Editing a nanobody against odorant-binding protein 5

The site on Osmia odorant-binding protein 5 poses a mixed chemical problem. Its largely helical surface sets nonpolar side chains among acidic and basic ones, so a binder has to cover greasy patches without stranding nearby charges away from water or a partner. All structures and outcomes here are computed, with effects drawn from comparing predicted interfaces rather than from measurement.

Target: MAVAINAEPDDVYLDLMKDQLIHCAKKNGLTEKTPKEIFYNELERGEEKASCLVECTMKLRSFIKDSKINLDNVQEFLKIVHADEPDLLKQKQKTAVDCFDKVKDIDGCKMAFSYVKCFMEN

Starting nanobody: QVQLAESGGGLVQAGGSLRLSCAASGRTFSILEMGWFRQAPGKERDFVAGILWTVGTTYYADSVKGRFTITRDNYKNTLYLQMDSLKPEDTAVYYCKGVIRRRRSAPLEEVWGQGTLVTVSS

In silico complex, binder last:
Amino acid sequence: MAVAINAEPDDVYLDLMKDQLIHCAKKNGLTEKTPKEIFYNELERGEEKASCLVECTMKLRSFIKDSKINLDNVQEFLKIVHADEPDLLKQKQKTAVDCFDKVKDIDGCKMAFSYVKCFMEN
Amino acid sequence: QVQLAESGGGLVQAGGSLRLSCAASGRTFSILEMGWFRQAPGKERDFVAGILWTVGTTYYADSVKGRFTITRDNYKNTLYLQMDSLKPEDTAVYYCKGVIRRRRSAPLEEVWGQGTLVTVSS
């Protein structure tokens, strides 16, 4: 049975990464089922925990390599997601690069969280 | 419509191997990514392994890394999971999932197979 994925840009990424987010949450004993519930509950426990959940998720998707954002993998993912939206693709690819530059001097969970926040806000 | 068909499940002794296949069929479609999930008795379905279809980037749950290998055949639209060094805790129904686009400009869709049972005896 086919289930349509949300086409909204920010929501589509979360939908596509939800399984890895849930997997990472289970490692920390979380039982919530939706990405928003998982993230919100972790944020209430502390920004560090929420940041490390994001890092785990990105590592699992190979968006982080050697403690750095793997920009090539992020760009290839964006090309796949936005193949039929060339103007939006160009916009998102530029944002991916700009946000990479903003976090290149930080690492770990803080880097992952800051990158996603930068990407989602722009 | 697009259909996913798993095969290759069965009964195997601990330490043994199985190879699962998932064939994607249907009228014109493109695959963005595919993955394997499993549902053990009394548990929720959980992520096992995934692959970005065109670039070939693979990613794995920690519990199977080093023992399972995900591959694909772009020509046959077929996903594979080579499962080596099997353990009783790998016992589950294994599901194939695809993220596909039916035609240019169509929304992304999640498609699931029916599942194939893998039983690993001690």

Numbering is sequential along each chain, and every edit is to the binder.

Mutant 1. Introducing S105G/L108F into CDR3 increases predicted affinity. Glycine keeps the backbone hydrogen bond to target D84. Residue 108 still holds target I5 through backbone and side chain, but the ring trades target L16 for V81. It may fit this nonpolar surface better, though neither edit is tested alone. Both carry forward.

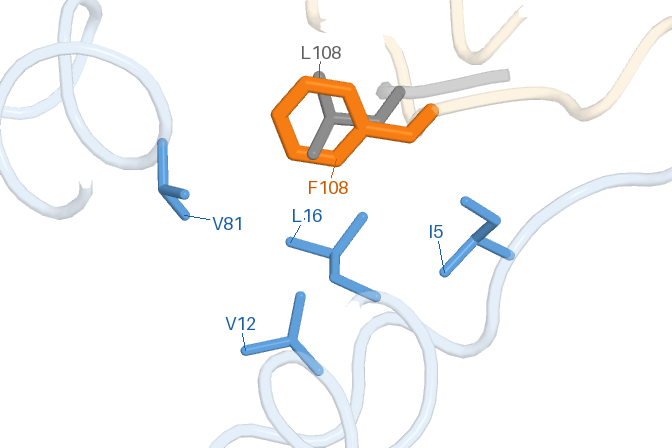
L108F with target I5, V12, L16 and V81, showing the old side chain in gray, the new in orange and target residues in blue. Dashes in these pictures mark polar contacts in a single prediction; the text counts only contacts that most of the models share.

Mutant 2. Y59G in CDR2 probably improves binding, as modelled. Tyrosine packs against and hydrogen-bonds to target R61, whereas glycine only grazes target L60 and S62. Binder L52 gains contact with target F77, so removing the ring may let the loop settle better. G59 joins the running best.

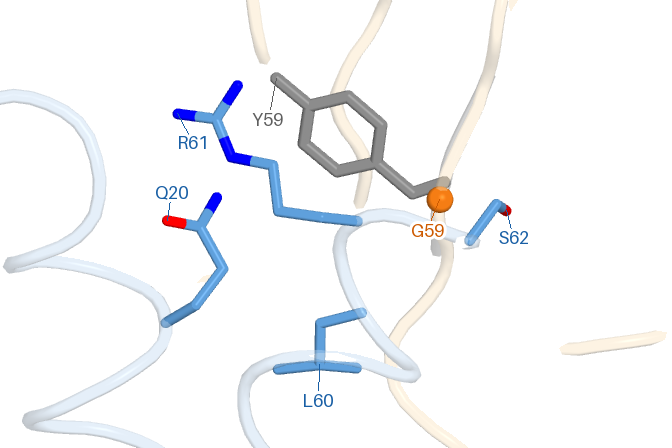
Y59G with target Q20, L60, R61 and S62.

Mutant 3. Think of R101L in CDR3 as a predicted downgrade to binding. Arginine forms a salt bridge with target D84, while leucine finds no lasting partner. A nonpolar side chain likely suits this acidic neighbor poorly, and R101 stays.

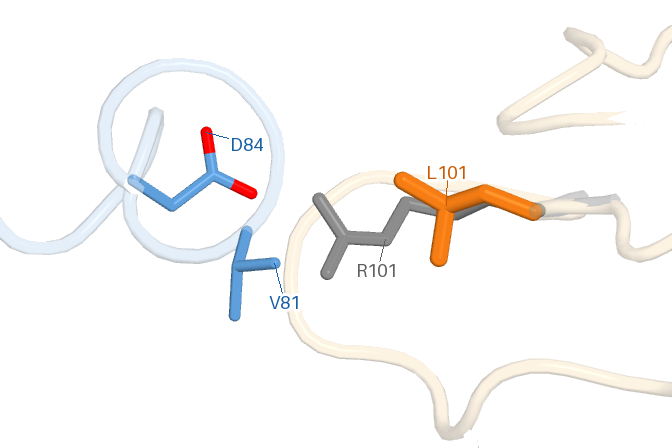
R101L with target V81 and D84.

Mutant 4. With L32F/E110D in place, the nanobody is expected to bind better. In CDR1, leucine rests on target I80, while phenylalanine spreads across L16, F77, I80 and V81. In CDR3, the shorter acid preserves the salt bridge to target K18. Broader packing, a better-placed charge or both could be responsible. The pair carries forward.

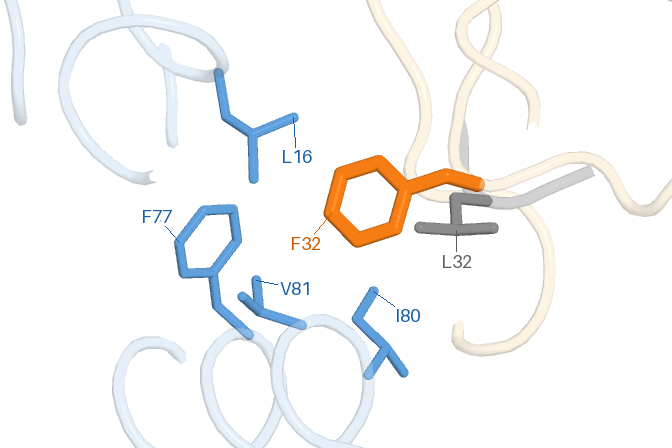
L32F with target L16, F77, I80 and V81.

Mutant 5. Introducing T57D into CDR2 decreases predicted affinity. Threonine only brushes target R61, S62 and N73. Aspartate puts a negative charge near target E76, making repulsion the likely cost. The edit is dropped.

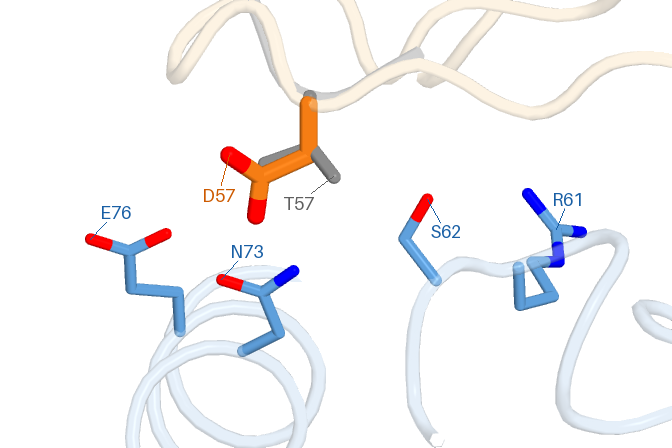
T57D with target R61, S62, N73 and E76.

Mutant 6. G59F probably impairs binding, by the prediction. Where glycine lightly touches target L60 and S62, phenylalanine presses against R61, as the original tyrosine does. Both rings fare worse than glycine, suggesting that bulk here costs more than its contact returns. G59 stays.

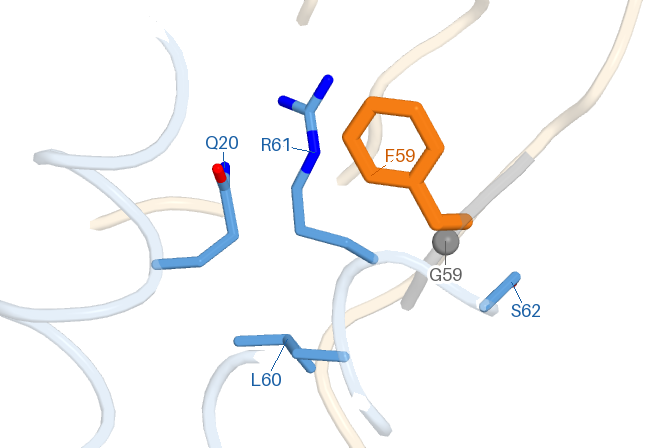
G59F with target Q20, L60, R61 and S62.

Mutant 7. F108A reads as a neutral edit for predicted binding. In the running best, the ring now lies against target V12 and L16. Alanine gives this up and makes a backbone hydrogen bond to target D15. Elsewhere CDR3 loses its polar links to target D84 but gains packing on L16 and E85, which may compensate. F108 is retained.

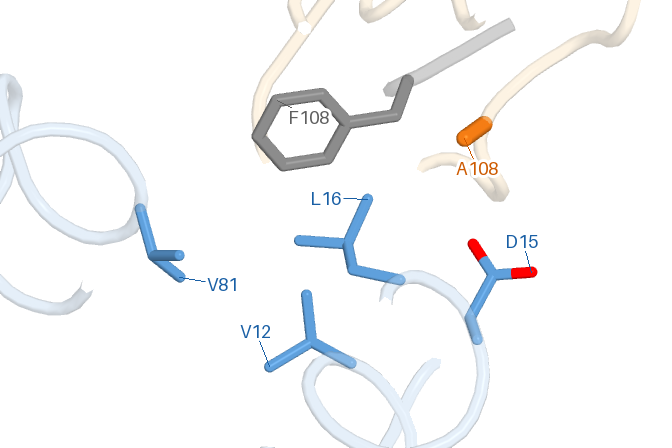
F108A with target V12, D15, L16 and V81.

Mutant 8. With F32V in place, the nanobody is expected to bind about the same. The ring's packing across target L16, F77, I80 and V81 shrinks to a glancing touch on I80. The contacts do not explain this tolerance, which cautions against crediting F32 alone for mutant 4. The running best stands.

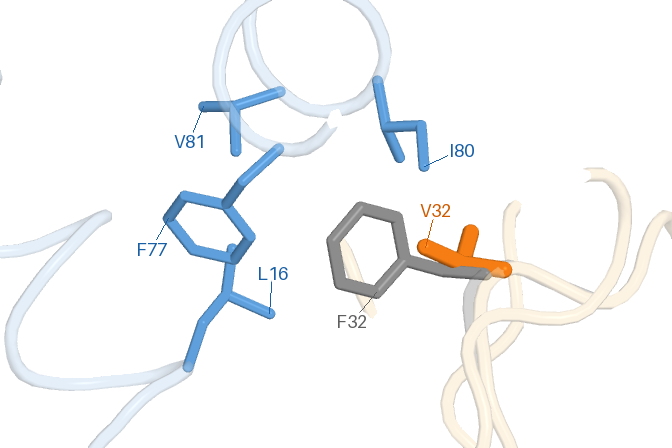
F32V with target L16, F77, I80 and V81.

Mutant 9. Introducing L52M/T57L leaves predicted affinity essentially unchanged. Methionine keeps leucine's contact with target F77 but loses I80, which binder V55 picks up. Residue 57 goes from loose contact to packing against target N73. CDR2 seems to redistribute its packing without net gain, and neither edit is kept.

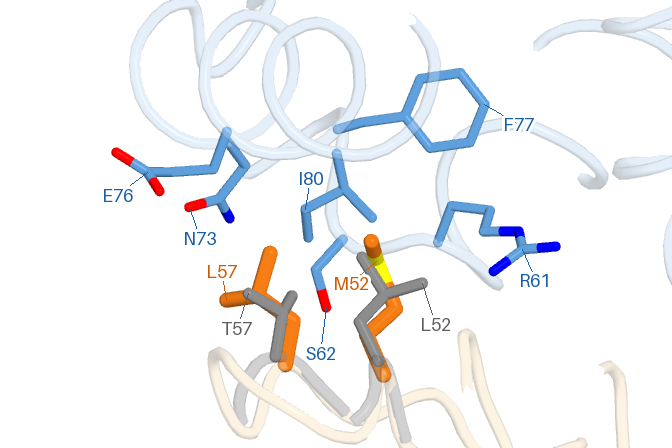
L52M/T57L with target R61, S62, N73, E76, F77 and I80.

Mutant 10. R101K/F108S probably makes no real difference to modelled binding. Lysine exchanges the salt bridge with target D84 for packing on target V81 and a hydrogen bond to its backbone. Serine replaces packing on target V12 and L16 with hydrogen bonds to D15 and K18. These new bonds may offset the losses. Neither edit carries forward.

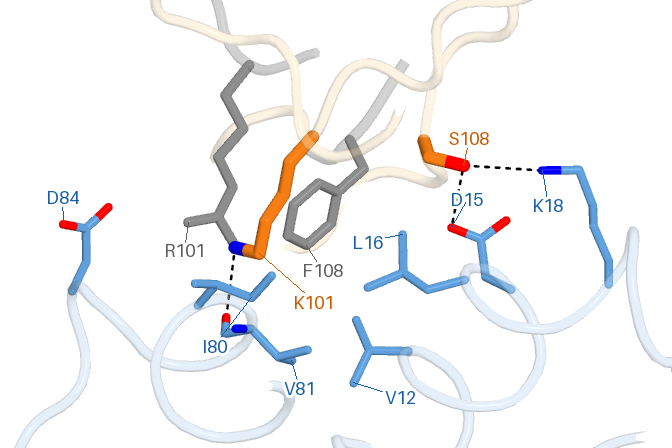
R101K/F108S with target V12, D15, L16, K18, I80, V81 and D84.

Mutant 11. Think of T58I/G105P as neutral for predicted binding. Residue 58 hydrogen-bonds to target S62 through its backbone, and isoleucine preserves this. Proline, which has no backbone NH, loses glycine's hydrogen bond to target D84 at no evident net cost. The running best is unchanged.

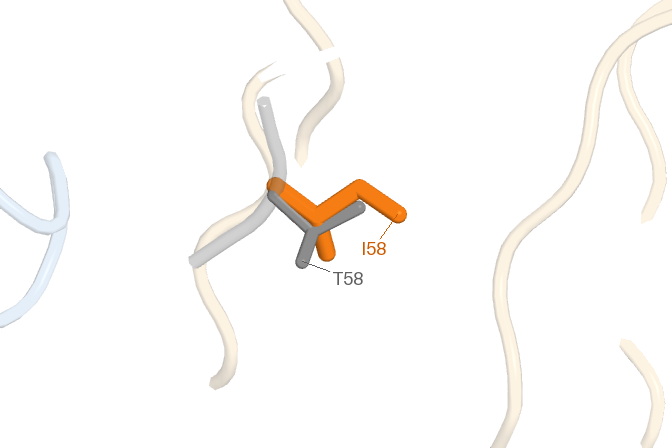
T58I, with no target residue near enough to be drawn.

Mutant 12. With D110L in place, the nanobody is expected to bind far worse. Aspartate's salt bridge to target K18 gives way to a faint touch from leucine, and binder L52 loses target I80. This lone edit points to charge pairing with K18 as important. D110 stays.

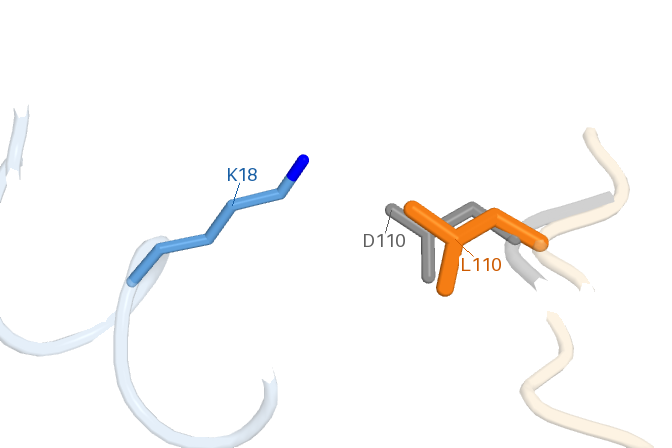
D110L with target K18.

Mutant 13. Introducing L52N/G59Y sharply decreases predicted affinity. Polar asparagine surrenders leucine's packing on target F77 and I80, only skimming the latter. Tyrosine returns to target L60 and R61, hydrogen-bonding to the arginine. Lost nonpolar cover and restored bulk may both contribute, and the pair is discarded.

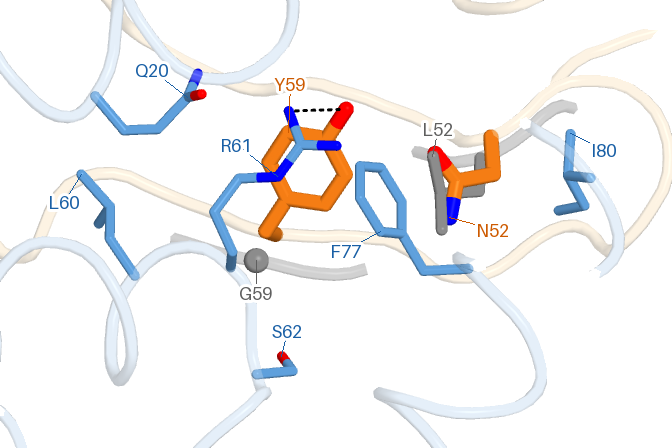
L52N/G59Y with target Q20, L60, R61, S62, F77 and I80.

Mutant 14. F32Y/D110S is predicted to impair binding severely. Tyrosine gains a hydrogen bond to target R61 and keeps L16 and I80, but leaves F77 and V81. Serine loses the bridge to target K18, and binder L52 also loses its packing. The missing acid echoes mutant 12, though tyrosine may share the blame. Neither is kept.

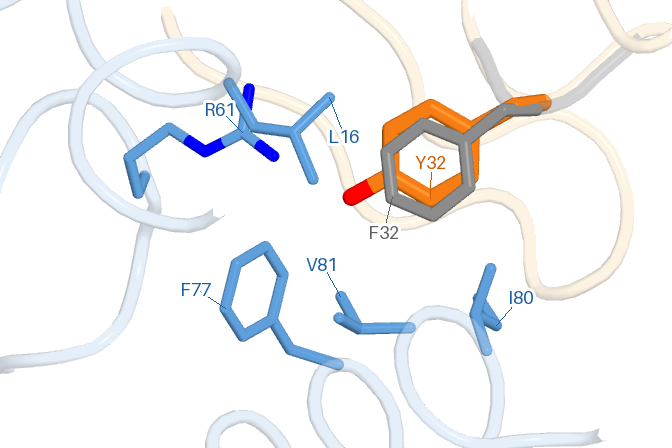
F32Y with target L16, R61, F77, I80 and V81.

Mutant 15. T57I/G105L amounts to a neutral change in computed binding. Isoleucine turns threonine's light contacts into packing on target N73 and E76. Leucine swaps glycine's hydrogen bond for packing on target D84 and E85, while binder R101 loses its salt bridge. Nonpolar contact with such polar partners probably offers little, and the running best stands.

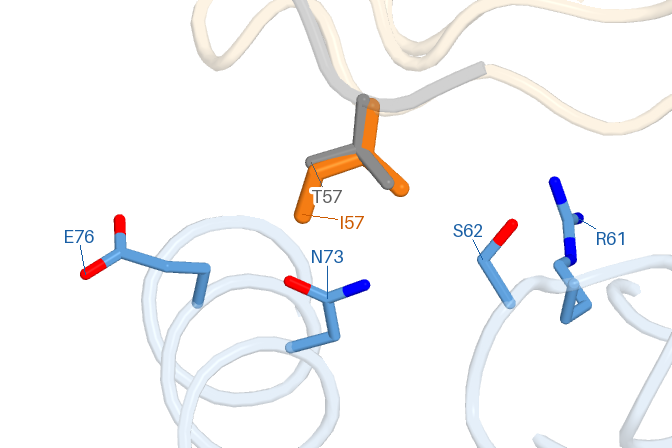
T57I with target R61, S62, N73 and E76.

Mutant 16. With L52V/G59T in place, the nanobody is expected to bind much worse. Valine, shorter than leucine, loses target F77 and scarcely reaches I80. Threonine packs against target L60 and S62, which glycine only grazes, and hydrogen-bonds to the L60 backbone. Lost reach at 52 or crowding at 59 could be the cause. Both edits are dropped.

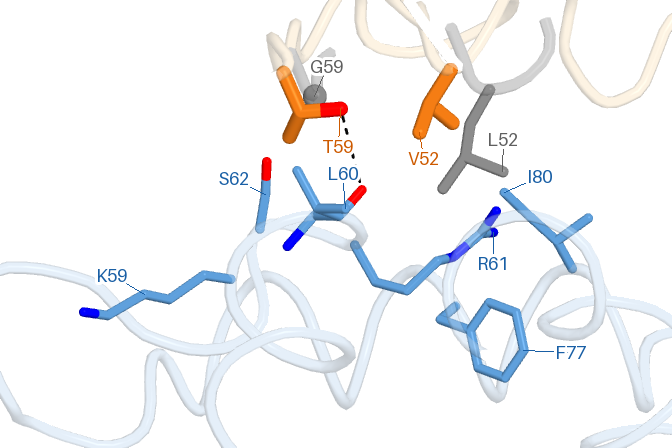
L52V/G59T with target K59, L60, R61, S62, F77 and I80.

Mutant 17. Introducing K97Y/F108I into CDR3 greatly decreases predicted affinity. Beforehand, K97 bridges to target D19 despite lying near the like-charged K18, and F108 covers target V12 and L16. The mutant cannot be placed reliably on the target, so its contacts are unknown. Since 108 tolerates alanine, suspicion falls on K97Y, but that edit is not isolated. Neither is retained.

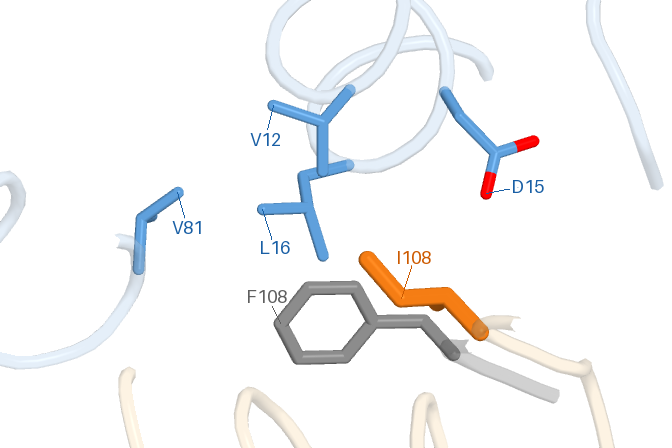
F108I with target V12, D15, L16 and V81.

Mutant 18. F32I/F108H probably impairs binding, as modelled. Packing narrows to target I80 at position 32 and to target L16 at 108, while binder R101 and R104 lose their salt bridges to target D84. Similar losses are tolerated separately in mutants 7 and 8, so the cost may lie in combining them. The pair is dropped.

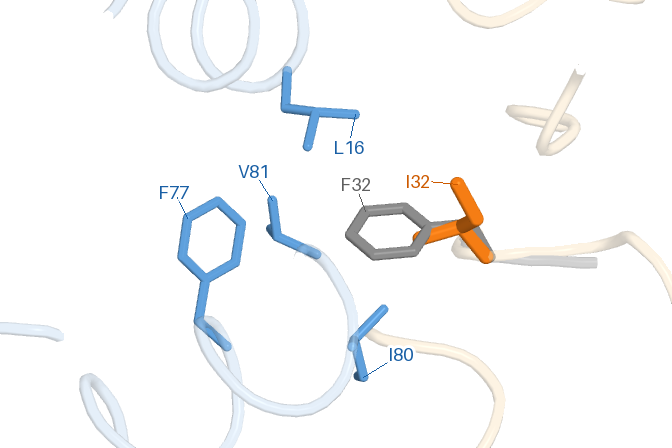
F32I with target L16, F77, I80 and V81.

The overall best is mutant 4, carrying L32F/Y59G/S105G/L108F/E110D. It is predicted to bind far better than the starting nanobody, and its interface is modelled with confidence.

Final nanobody: QVQLAESGGGLVQAGGSLRLSCAASGRTFSIFEMGWFRQAPGKERDFVAGILWTVGTTGYADSVKGRFTITRDNYKNTLYLQMDSLKPEDTAVYYCKGVIRRRRGAPFEDVWGQGTLVTVSS

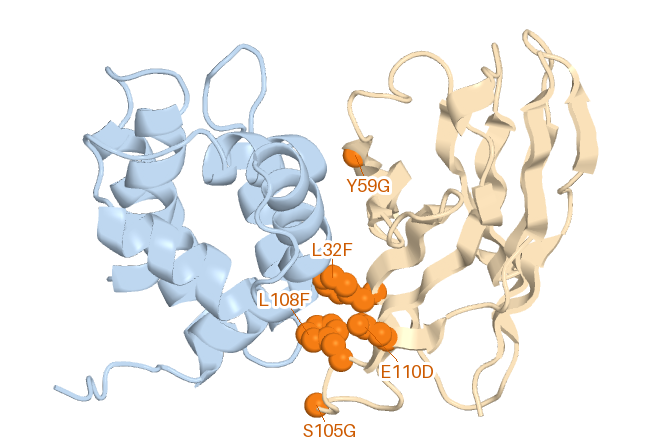
The final complex, with the target in pale blue, the binder in pale orange and side chains that differ from the start as orange spheres.

The predictions favor a binder that pairs the target's charges while covering its nonpolar patch. The clearest preferences are an acid at binder 110, facing target K18, and glycine over an aromatic ring at 59, beside target L60 and R61. A positive side chain appears to suit 101, although its bridge to target D84 is dispensable in some mutants. Paired edits suggest keeping lysine at 97 for target D19, and leucine or methionine at 52 to reach target F77. Binder E33, E44, D46 and D62 also pair with basic target residues, but remain untested.

Phenylalanines at binder 32 and 108 supply nonpolar cover, yet either can shrink alone with little predicted change, and 58 and 105 also look permissive. Position 57 accepts nonpolar side chains in paired edits. The predictions argue against an acid there, near target E76, against leucine in place of the charges at 101 or 110, and against a short or polar residue at 52 combined with added bulk at 59.